The target is nuclear protein SET from Burkholderiales, possibly a single domain of it. Its binding site combines an aromatic pocket, an exposed strand and several acidic patches. The binder is a 126-residue nanobody, and both chains are numbered sequentially, without an antibody scheme.

Target sequence: MRRIAVRHSPIHGRGVFAAVTISAGDPILEYKGEIISAKEAQRRYERSAAEDGHTFFFGLDDGRMIDGARGGNSARWINHSCAPNCEAEQEGDRVFIRATRRIEEGAEVFIDYALDVEGRRTAALKRLYACRCGARRCRGTMLDARR

Starting nanobody: QVQLVETGGGLVQPGGSLRLSCTASGFTFRRYRMRWVRQAPGKGLEWLSGISGRRRRATYADSVKGRFTISRDNAKNTLYLQMNSLQPDDTAVYFCAARYRPGFVPPGFEDRNDYWGQGTQVTVSS

Predicted complex (target, then binder):
């Protein structure tokens, strides 16, 4: 029985939705894709523009990254929210999406992208990665909170 | 001007204890997974322990589990390693290291996730 479905998202492009109610603490799916070096990630970003500003490689704690566009799964469509209902957790070389609260059937799955942009968050970077997720306390940006 | 500065090393007798500290500056400490790694004379690097930034979940190498405790104070930007029941084969230079927590990485920021301190010497000897 599938626990999620990919559909059009009113927030952005495609999104991932709960196909059944999911309990807080439950794992939902692995974030799959090709594991690449930071240098290869840099090359891939240089060869392609970020088409919508919401497609990024997932960084692992050893500096490698997962490219969800290569051999990945539905997790690559999970959208950002400043008030997420899920989080990504790394276990070994694998990343798992886990509910942080109850997610009702039909609700969209979100994580906080919390993009890290070395040091200061400039106004230009905030505009580049602007957020209109609709959350009550939306930061206006997908960038991580101030230090 | 990222800095990680280890302190608290020194000479200790077998069975003794030491508490290492690592003070961080130049980056958002709470966003980084922190680690302790050591290098014994003539040996390679040995990972000892890690702790996540947000949830402070700690993991340990089997060689130190039960004897060492990693902790962090995010308000003081400081990482700690409590080392108990020290033995001569714990003699090494001990390093703290920082990696950014797992998460999405935008273009232009791919290389910024691995900082290291200079190390502090721990010597366990009679």
């Amino acid at each position: 029985m599938r626990r999620i479905a990919v559909r059009h998202s009113p927030i952005h492009g495609r999104g991932v939705f709960a196909a059944v109610t999911i309990s807080a603490g439950d794992p939902i799916l692995e974030y799959k894709g090709e594991i690449i070096s930071a240098k290869e990630a840099q090359r891939r970003y240089e060869r392609s523009a970020a088409e919508d500003g919401h497609t990024f490689f997932f960084g692992l704690d050893d500096g490698r990254m997962i490219d969800g566009a290569r051999g990945g799964n539905s997790a690559r469509w999970i959208n950002h929210s400043c008030a997420p209902n899920c989080e990504a957790e790394q276990e070994g070389d694998r990343v798992f999406i886990r509910a942080t609260r109850r997610i009702e059937e039909g609700a969209e799955v979100f994580i906080d992208y919390a993009l890290d942009v070395e040091g200061r968050r400039t106004a230009a970077l905030k505009r580049l990665y602007a957020c209109r997720c609709g959350a009550r306390r939306c930061r206006g940006t997908m960038l991580d909170a101030r230090r | 001007q990222v800095q990680l500065v280890e302190t608290g090393g020194g000479l200790v007798q077998p069975g003794g204890s030491l508490r290492l500290s690592c003070t961080a500056s130049g980056f958002t400490f709470r966003r980084y997974r922190m680690r302790w790694v050591r290098q014994a004379p003539g040996k390679g690097l040995e990972w000892l322990s890690g702790i996540s930034g947000r949830r402070r979940r700690a993991t340990y190498a089997d060689s130190v589990k039960g004897r060492f405790t990693i902790s962090r104070d995010n308000a003081k930007n400081t990482l700690y390693l409590q080392m108990n029941s020290l033995q001569p084969d714990d003699t090494a230079v001990y390093f703290c290291a920082a990696r950014y927590r797992p998460g999405f990485v935008p273009p232009g920021f791919e290389d910024r996730n691995d900082y290291w301190g200079q190390g502090t010497q721990v010597t366990v000897s009679s």

Every structure and outcome here is computed, and none comes from measured binding. All mutations are in the binder. Each variant is built from and compared with the reference, the best design so far, which changes only when a variant improves on it.

We begin in CDR3, the binder's third recognition loop. Its Phe104 sits in the pocket formed by target Tyr31, Phe56, Phe58, Ile111 and Tyr113, while its Pro107 touches target Tyr45 and Phe56. Does changing phenylalanine 104 to methionine and proline 107 to tryptophan cost us anything in binding?

Result: Yes, predicted binding falls sharply. The model cannot place this variant reliably, and neither mutation can be blamed alone.

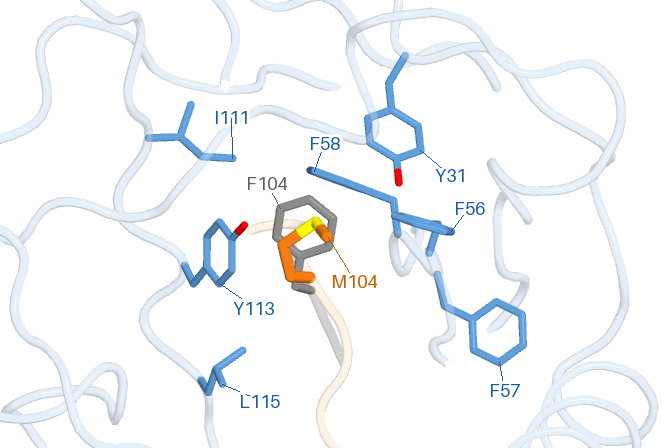
Phenylalanine 104 to methionine near target Phe58 and Tyr113, with the old side chain gray, the new one orange and target residues blue. Dashes in these pictures mark polar contacts in a single prediction; the description keeps to bonds found in a majority of the models.

Quick question: does changing only the pocket residue, phenylalanine 104 to proline, make the nanobody bind better?

Result: No, it is predicted to bind worse, with no dependable pose. Proline probably fills too little of the pocket in this loop.

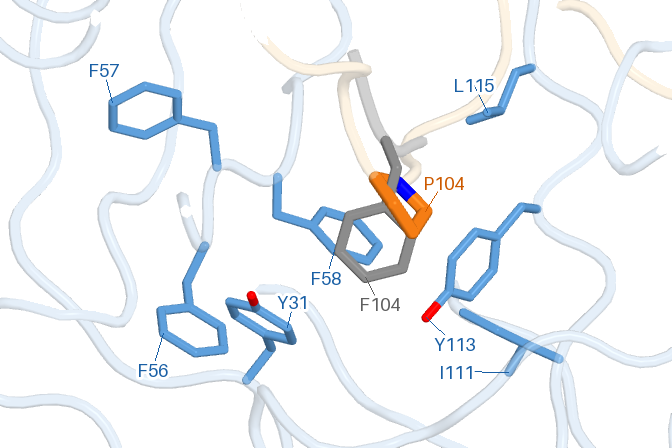
Phenylalanine 104 to proline among target Tyr31, Phe56 and Phe58.

Binder Arg57 forms a salt bridge with target Glu89, and binder Pro102 rests on target Phe58 and Gln90. Binder Asp111 has no steady partner, while its neighbor Arg112 grazes target Glu118. Is changing arginine 57 to leucine, proline 102 to isoleucine, aspartate 111 to glutamate and arginine 112 to tyrosine likely to be harmful?

Result: Yes, it is predicted to be very harmful. Losing the salt bridge may contribute, but the modelled complex is too uncertain to tell.

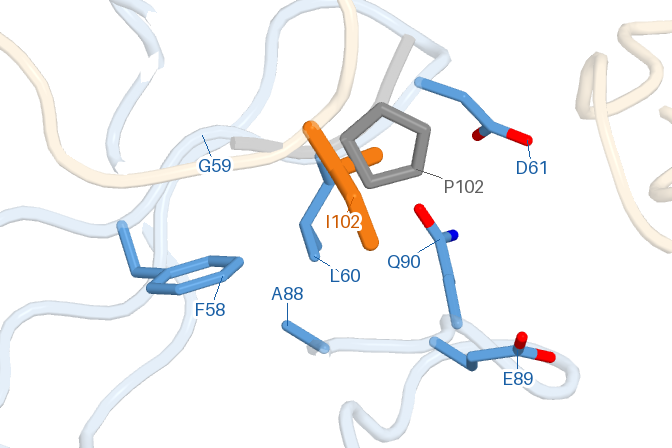
Proline 102 to isoleucine beside target Phe58 and Gln90.

Binder Arg33 pairs with target Asp61, as binder Arg57 does with target Glu89. Next to the pocket, binder Gly103 makes a backbone hydrogen bond with target Gly59. If we change arginines 33 and 57 to isoleucine, glycine 103 to phenylalanine and phenylalanine 104 to tyrosine, do we lose affinity?

Result: Yes, predicted affinity falls steeply, and no clear pose emerges. Lost charge pairs and added bulk are both plausible causes.

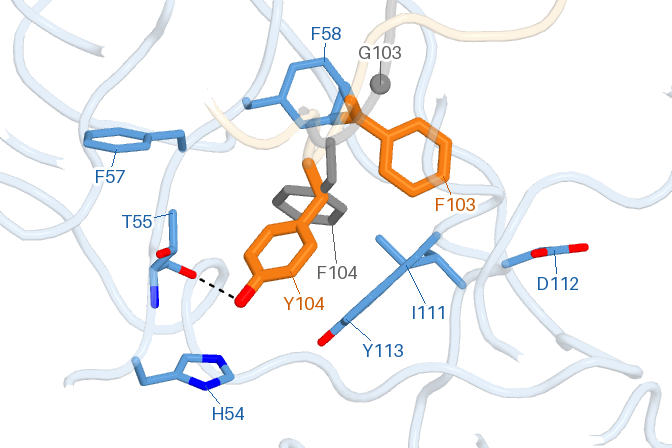
Phenylalanine 104 to tyrosine and glycine 103 to phenylalanine near target Phe58 and Tyr113.

Binder Val105 bonds through its backbone to target Tyr45 and Phe57 and touches Met65. Binder Glu110 lies against target Ala41, Gln42, Tyr45 and Met65. Assume we change valine 105 and glutamate 110 to methionine, arginine 33 to tyrosine and phenylalanine 104 to isoleucine. Is binding predicted to drop?

Result: Yes, it is predicted to drop. Without a trustworthy pose, contacts cannot explain why.

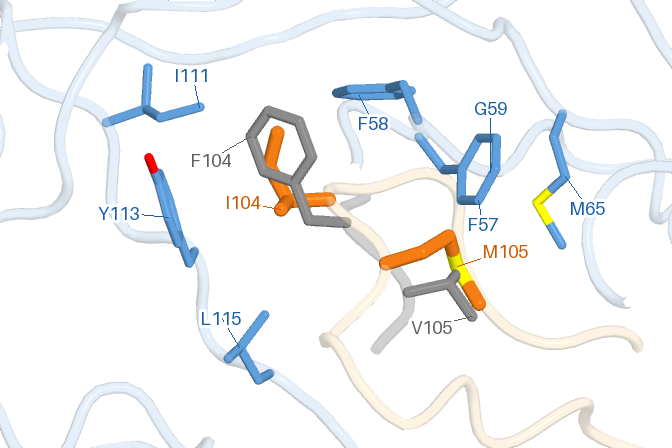
Phenylalanine 104 to isoleucine and valine 105 to methionine near target Phe57, Phe58 and Met65.

Unlike Arg33 and Gly103, the binder's Arg35 has no steady target contact. How would changing arginine 33 to lysine, arginine 35 to asparagine, glycine 103 to alanine and arginine 112 to threonine affect the interaction?

Result: It is predicted to weaken greatly, leaving the binder's placement unresolved. One possibility is that even a methyl group at 103 disturbs the backbone pairing.

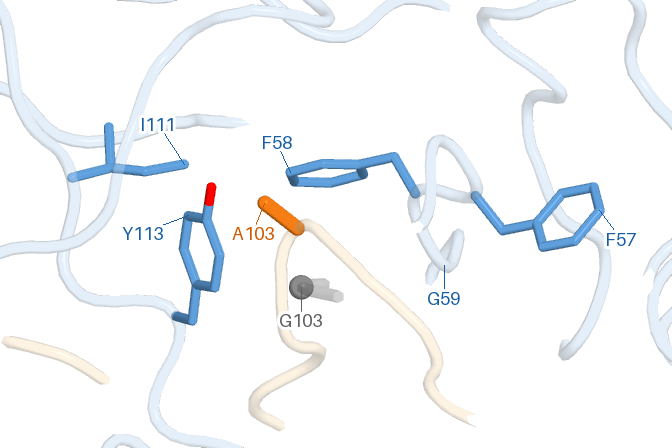
Glycine 103 to alanine beside target Phe58 and Gly59.

Binder Arg31 and Arg101 both form salt bridges with target Asp144. Does changing arginine 31 to lysine and arginine 101 to lysine cost us any binding?

Result: No, predicted binding improves, and this becomes the reference. Binder Lys31 keeps the bridge and bonds to the backbone of target Arg146, while binder Lys101 lets go. Binder Tyr32 and Tyr100 now lean on target Arg147, so a closer fit to the target's tail may explain the gain.

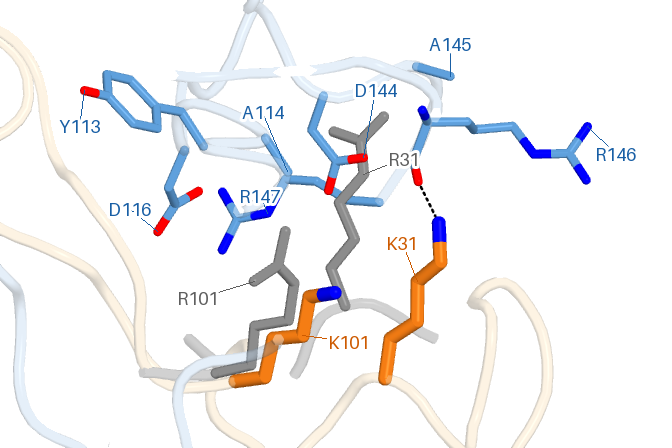
Arginines 31 and 101 to lysine near target Asp144, Arg146 and Arg147.

In this reference, binder Phe104 fills the pocket and also bonds to the backbone of target Asp116. Does changing phenylalanine 104 to proline improve binding here?

Result: No, predicted binding is worse. Proline keeps target Phe58, Ile111 and Tyr113 but loses Tyr31 and Phe56. The Asp116 bond also disappears, perhaps because proline has no backbone NH to donate.

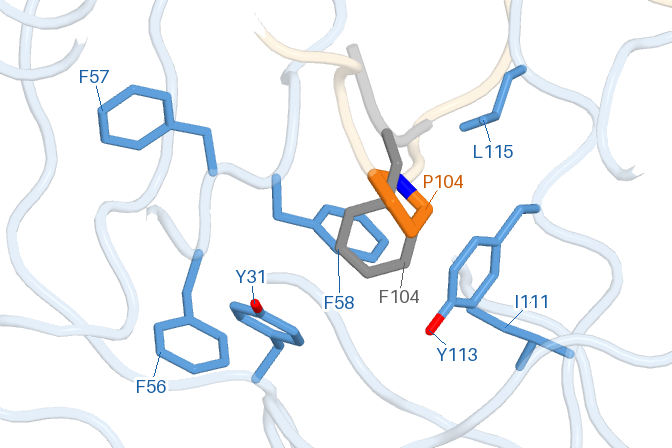
Phenylalanine 104 to proline among target Phe58, Ile111 and Tyr113.

Binder Tyr32 touches target Arg147, binder Arg99 holds target Asp61 and Asp62, and binder Tyr100 contacts target Asp116, Asp144 and Arg147. Is changing tyrosine 32 to histidine, arginine 99 to alanine, tyrosine 100 to asparagine and the strand-pairing glycine 103 to phenylalanine likely to do harm?

Result: Yes, the predicted harm is large. No reliable pose remains, possibly because several supports change at once.

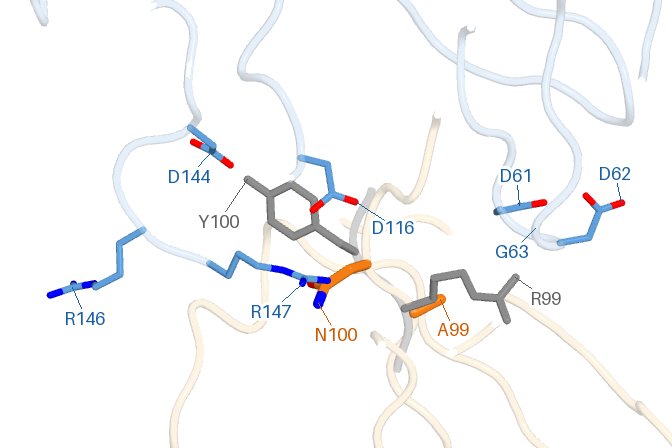
Tyrosine 100 to asparagine and arginine 99 to alanine, laid onto the earlier design's pose, near target Asp61 and Asp144.

Binder Pro106 touches target Phe56, Leu115, Val117 and Tyr129. The binder's Pro102 still meets target Phe58 and Gln90, its Phe104 the pocket, and its Glu110 the helix around target Tyr45. If we change proline 102 to leucine, phenylalanine 104 to proline, proline 106 to valine and glutamate 110 to proline, do we lose affinity?

Result: No, we gain predicted affinity and a new reference. The pose shifts: binder Leu102 adds target Leu60, binder Val106 meets target Tyr45 and Tyr129, and binder Pro110 meets target Glu118. Binder Arg35 and Trp47 engage target Asp61, while binder Lys31 releases the tail. Binder Pro104 covers the same part of the pocket as when it hurt alone, so its value seems to depend on the surrounding loop.

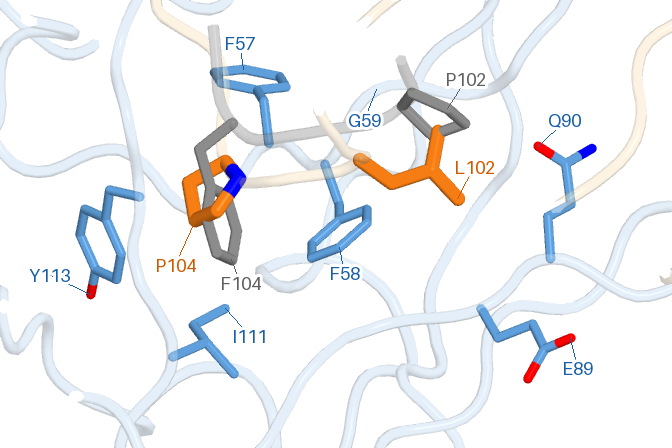
Phenylalanine 104 to proline and proline 102 to leucine near target Phe58, Gln90 and Tyr113.

Binder Arg35 now bridges to target Asp61, and binder Arg112 lies near the like charge of target Arg147. The binder's Gly103 and Pro104 hold the strand and pocket. Assume we change arginine 35 to tyrosine, glycine 103 to phenylalanine, proline 104 to tyrosine and arginine 112 to aspartate. Is binding predicted to drop?

Result: Yes, a drop is predicted. In a shifted pose, binder Phe103 takes the pocket and binder Tyr104 moves onto target Gly59 and Met65. Binder Tyr35 and Asp112 make no steady contact. The new packing apparently cannot repay what is lost.

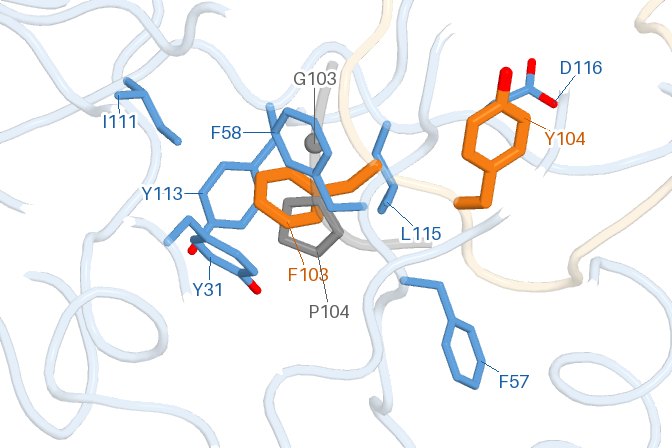
Glycine 103 to phenylalanine and proline 104 to tyrosine near target Phe57, Phe58 and Tyr113, with the old binder laid onto the new pose.

Binder Tyr100 touches target Arg146, binder Phe109 touches target Val117 and Tyr129, and binder Asp114 sits near target Asp116 and Asp144. How would changing tyrosine 100 to lysine, proline 104 to phenylalanine, phenylalanine 109 to serine and aspartate 114 to alanine alter the interaction?

Result: It is predicted to weaken. Binder Phe104 refills the pocket and binder Ser109 bonds to target Asp116, but binder Lys100 and Ala114 find no partner. Contacts lost at target Glu89 may also matter.

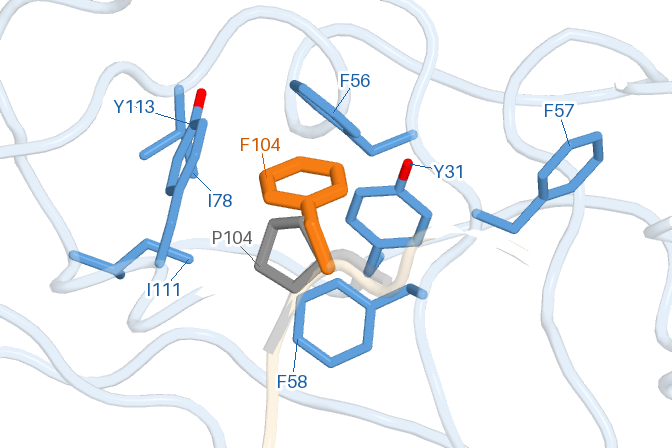
Proline 104 to phenylalanine among target Tyr31, Phe56 and Phe58.

Does changing only phenylalanine 109 to serine, removing the ring that lies on target Val117 and Tyr129, cost us anything?

Result: No, it gains predicted binding and becomes the reference. Serine hydrogen-bonds to the backbone of target Asp116, suggesting that a small polar group suits this spot better than a ring. A helpful mutation can thus hide within a losing combination.

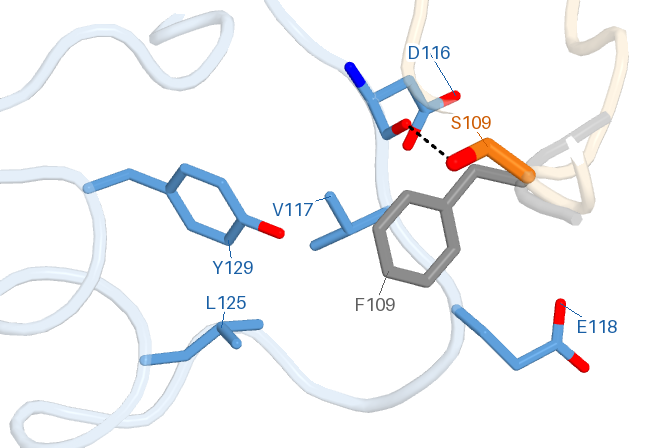
Phenylalanine 109 to serine near target Asp116, Val117 and Tyr129.

Binder Arg57 now bridges to target Glu91, binder Leu102 touches target Phe58 and Gln90, and binder Pro110 rests on target Val117 and Glu118. Does changing arginine 57 to phenylalanine, leucine 102 to serine, proline 104 to phenylalanine and proline 110 to glutamate make binding better?

Result: No, modelled binding worsens. Binder Phe104 fills the pocket, but the binder's Phe57 packs without a salt bridge, its Ser102 keeps only target Phe58, and its Glu110 disengages. These losses probably add up.

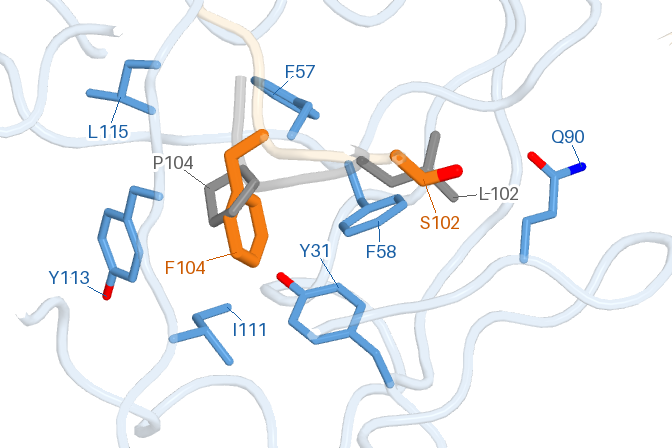
Proline 104 to phenylalanine and leucine 102 to serine near target Phe58, Gln90 and Tyr113.

Binder Pro110 still rests on target Val117 and Glu118, and binder Asp114 faces the like charge of target Asp144. Is changing proline 110 to glutamate and aspartate 114 to alanine likely to be harmful?

Result: Yes, harm is predicted. Binder Glu110 touches target Met65 instead, and binder Ala114 has no steady contact. Losing proline's packing and rigidity may outweigh any relief from repulsion.

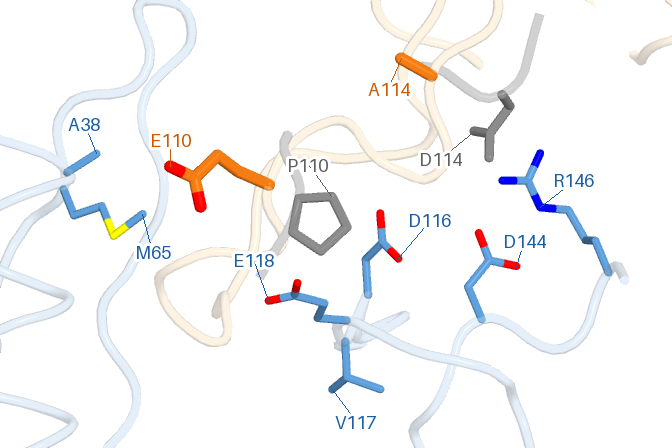
Proline 110 to glutamate and aspartate 114 to alanine near target Met65, Glu118 and Asp144.

Binder Arg35 pairs with target Asp61, while binder Arg55 pairs with target Glu89 close to the target's positive Arg98. If we change arginine 35 to histidine and arginine 55 to tyrosine, do we lose affinity?

Result: No, predicted affinity is about the same, so the reference stays. Binder His35 touches target Asp61, and binder Tyr55 lies against target Gly25, Glu89 and Arg98. Reduced repulsion and a new bridge from binder Arg99 to target Asp61 may offset the lost pairs.

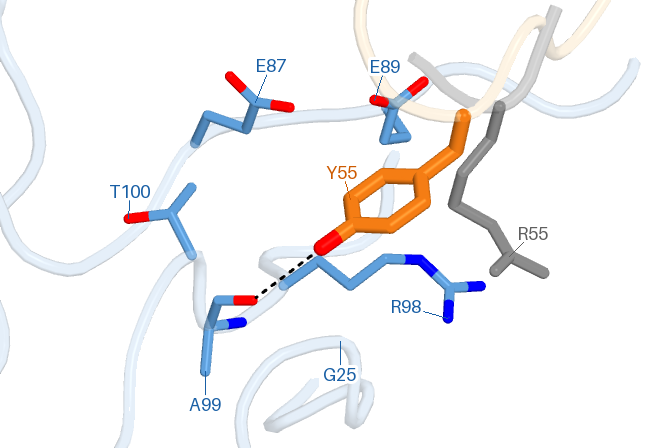
Arginine 55 to tyrosine near target Gly25, Glu89 and Arg98.

Binder Pro104 occupies part of the pocket, and binder Ser109 bonds to target Asp116. Assume we change proline 104 to phenylalanine and serine 109 to phenylalanine, restoring both starting residues. Is binding predicted to drop?

Result: Yes, it is predicted to drop sharply. Binder Phe109 trades the hydrogen bond for contact with target Val117, while binder Phe104 regains target Tyr31 and Phe56. The loss exceeds serine's earlier gain, suggesting that this loop now prefers proline at 104, though the contacts do not show why.

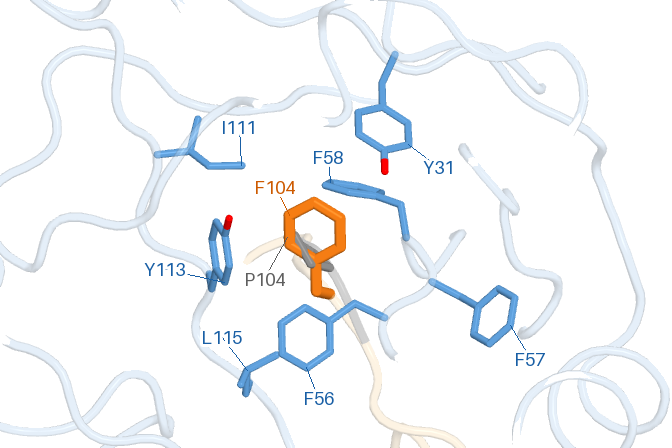
Proline 104 to phenylalanine among target Tyr31, Phe56 and Tyr113.

Binder Ser52 and Arg55 both engage target Glu89, binder Leu102 touches target Phe58 and Gln90, and binder Gly108 brushes target Gln42 and Glu118. How would changing serine 52 to alanine, arginine 55 to tyrosine, leucine 102 to isoleucine and glycine 108 to valine affect the interaction?

Result: It is predicted to weaken greatly. Binder Ile102 packs more widely and binder Val108 reaches target Tyr45, but the polar bonds from positions 52 and 55 vanish, as does that of binder Ser109. Extra packing seems a poor substitute for them.

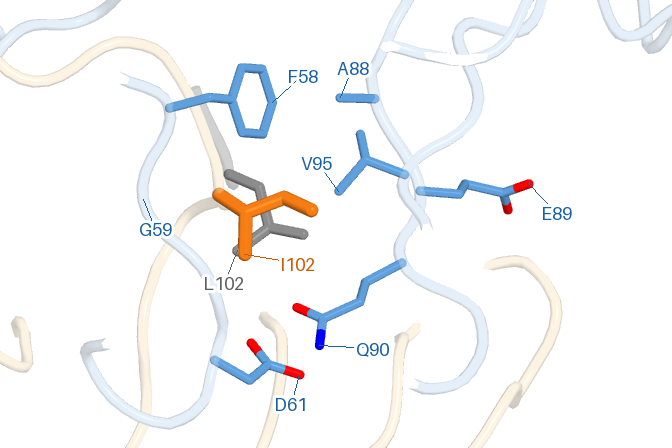
Leucine 102 to isoleucine near target Phe58, Gln90 and Val95.

The best design overall is the reference established by phenylalanine 109 to serine, and it is predicted to bind far better than the start. It also carries arginines 31 and 101 to lysine, proline 102 to leucine, phenylalanine 104 to proline, proline 106 to valine and glutamate 110 to proline.

Final nanobody: QVQLVETGGGLVQPGGSLRLSCTASGFTFRKYRMRWVRQAPGKGLEWLSGISGRRRRATYADSVKGRFTISRDNAKNTLYLQMNSLQPDDTAVYFCAARYKLGPVVPGSPDRNDYWGQGTQVTVSS

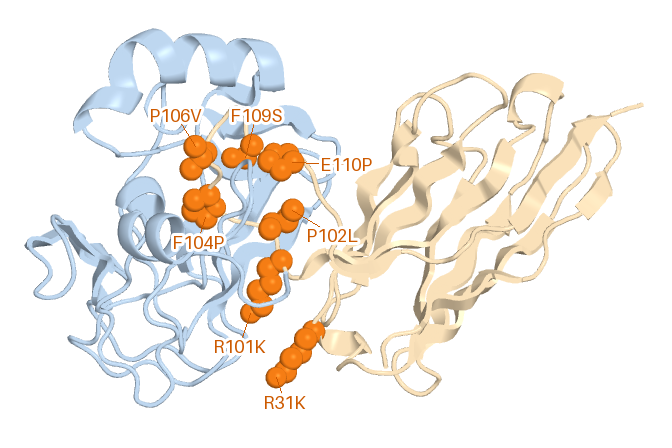
The whole final complex, with the target pale blue, the binder pale orange and side chains that differ from the start as orange spheres.

For this target, the predictions favor a CDR3 that pairs its backbone with the exposed strand, through binder Gly103 and Val105 against target Gly59 and Phe57. Around that pairing they favor nonaromatic, nonpolar side chains: binder Leu102 and Pro104 on target Phe58, binder Val106 and Pro107 on target Tyr45, and binder Pro110 on target Val117 and Glu118. Most of these arrive together and are best treated as a set. The clearest single preference is for serine over phenylalanine at binder position 109, where it bonds to the backbone of target Asp116.

The acidic patches call for positive or hydrogen-bonding partners. Binder Arg33 and Arg35 meet target Asp61, supported by framework Trp47, while binder Ser52, Arg54, Arg55 and Arg57 cover target Glu87, Glu89 and Glu91. Histidine at 35 with tyrosine at 55 is tolerated.

The predictions disfavor every variant that replaces binder Gly103, Arg33 or Arg57, although none of those mutations is tested alone. They also argue against introducing proline at 104 by itself, against restoring phenylalanine there once the loop is remodelled, and against trading polar bonds for extra bulk.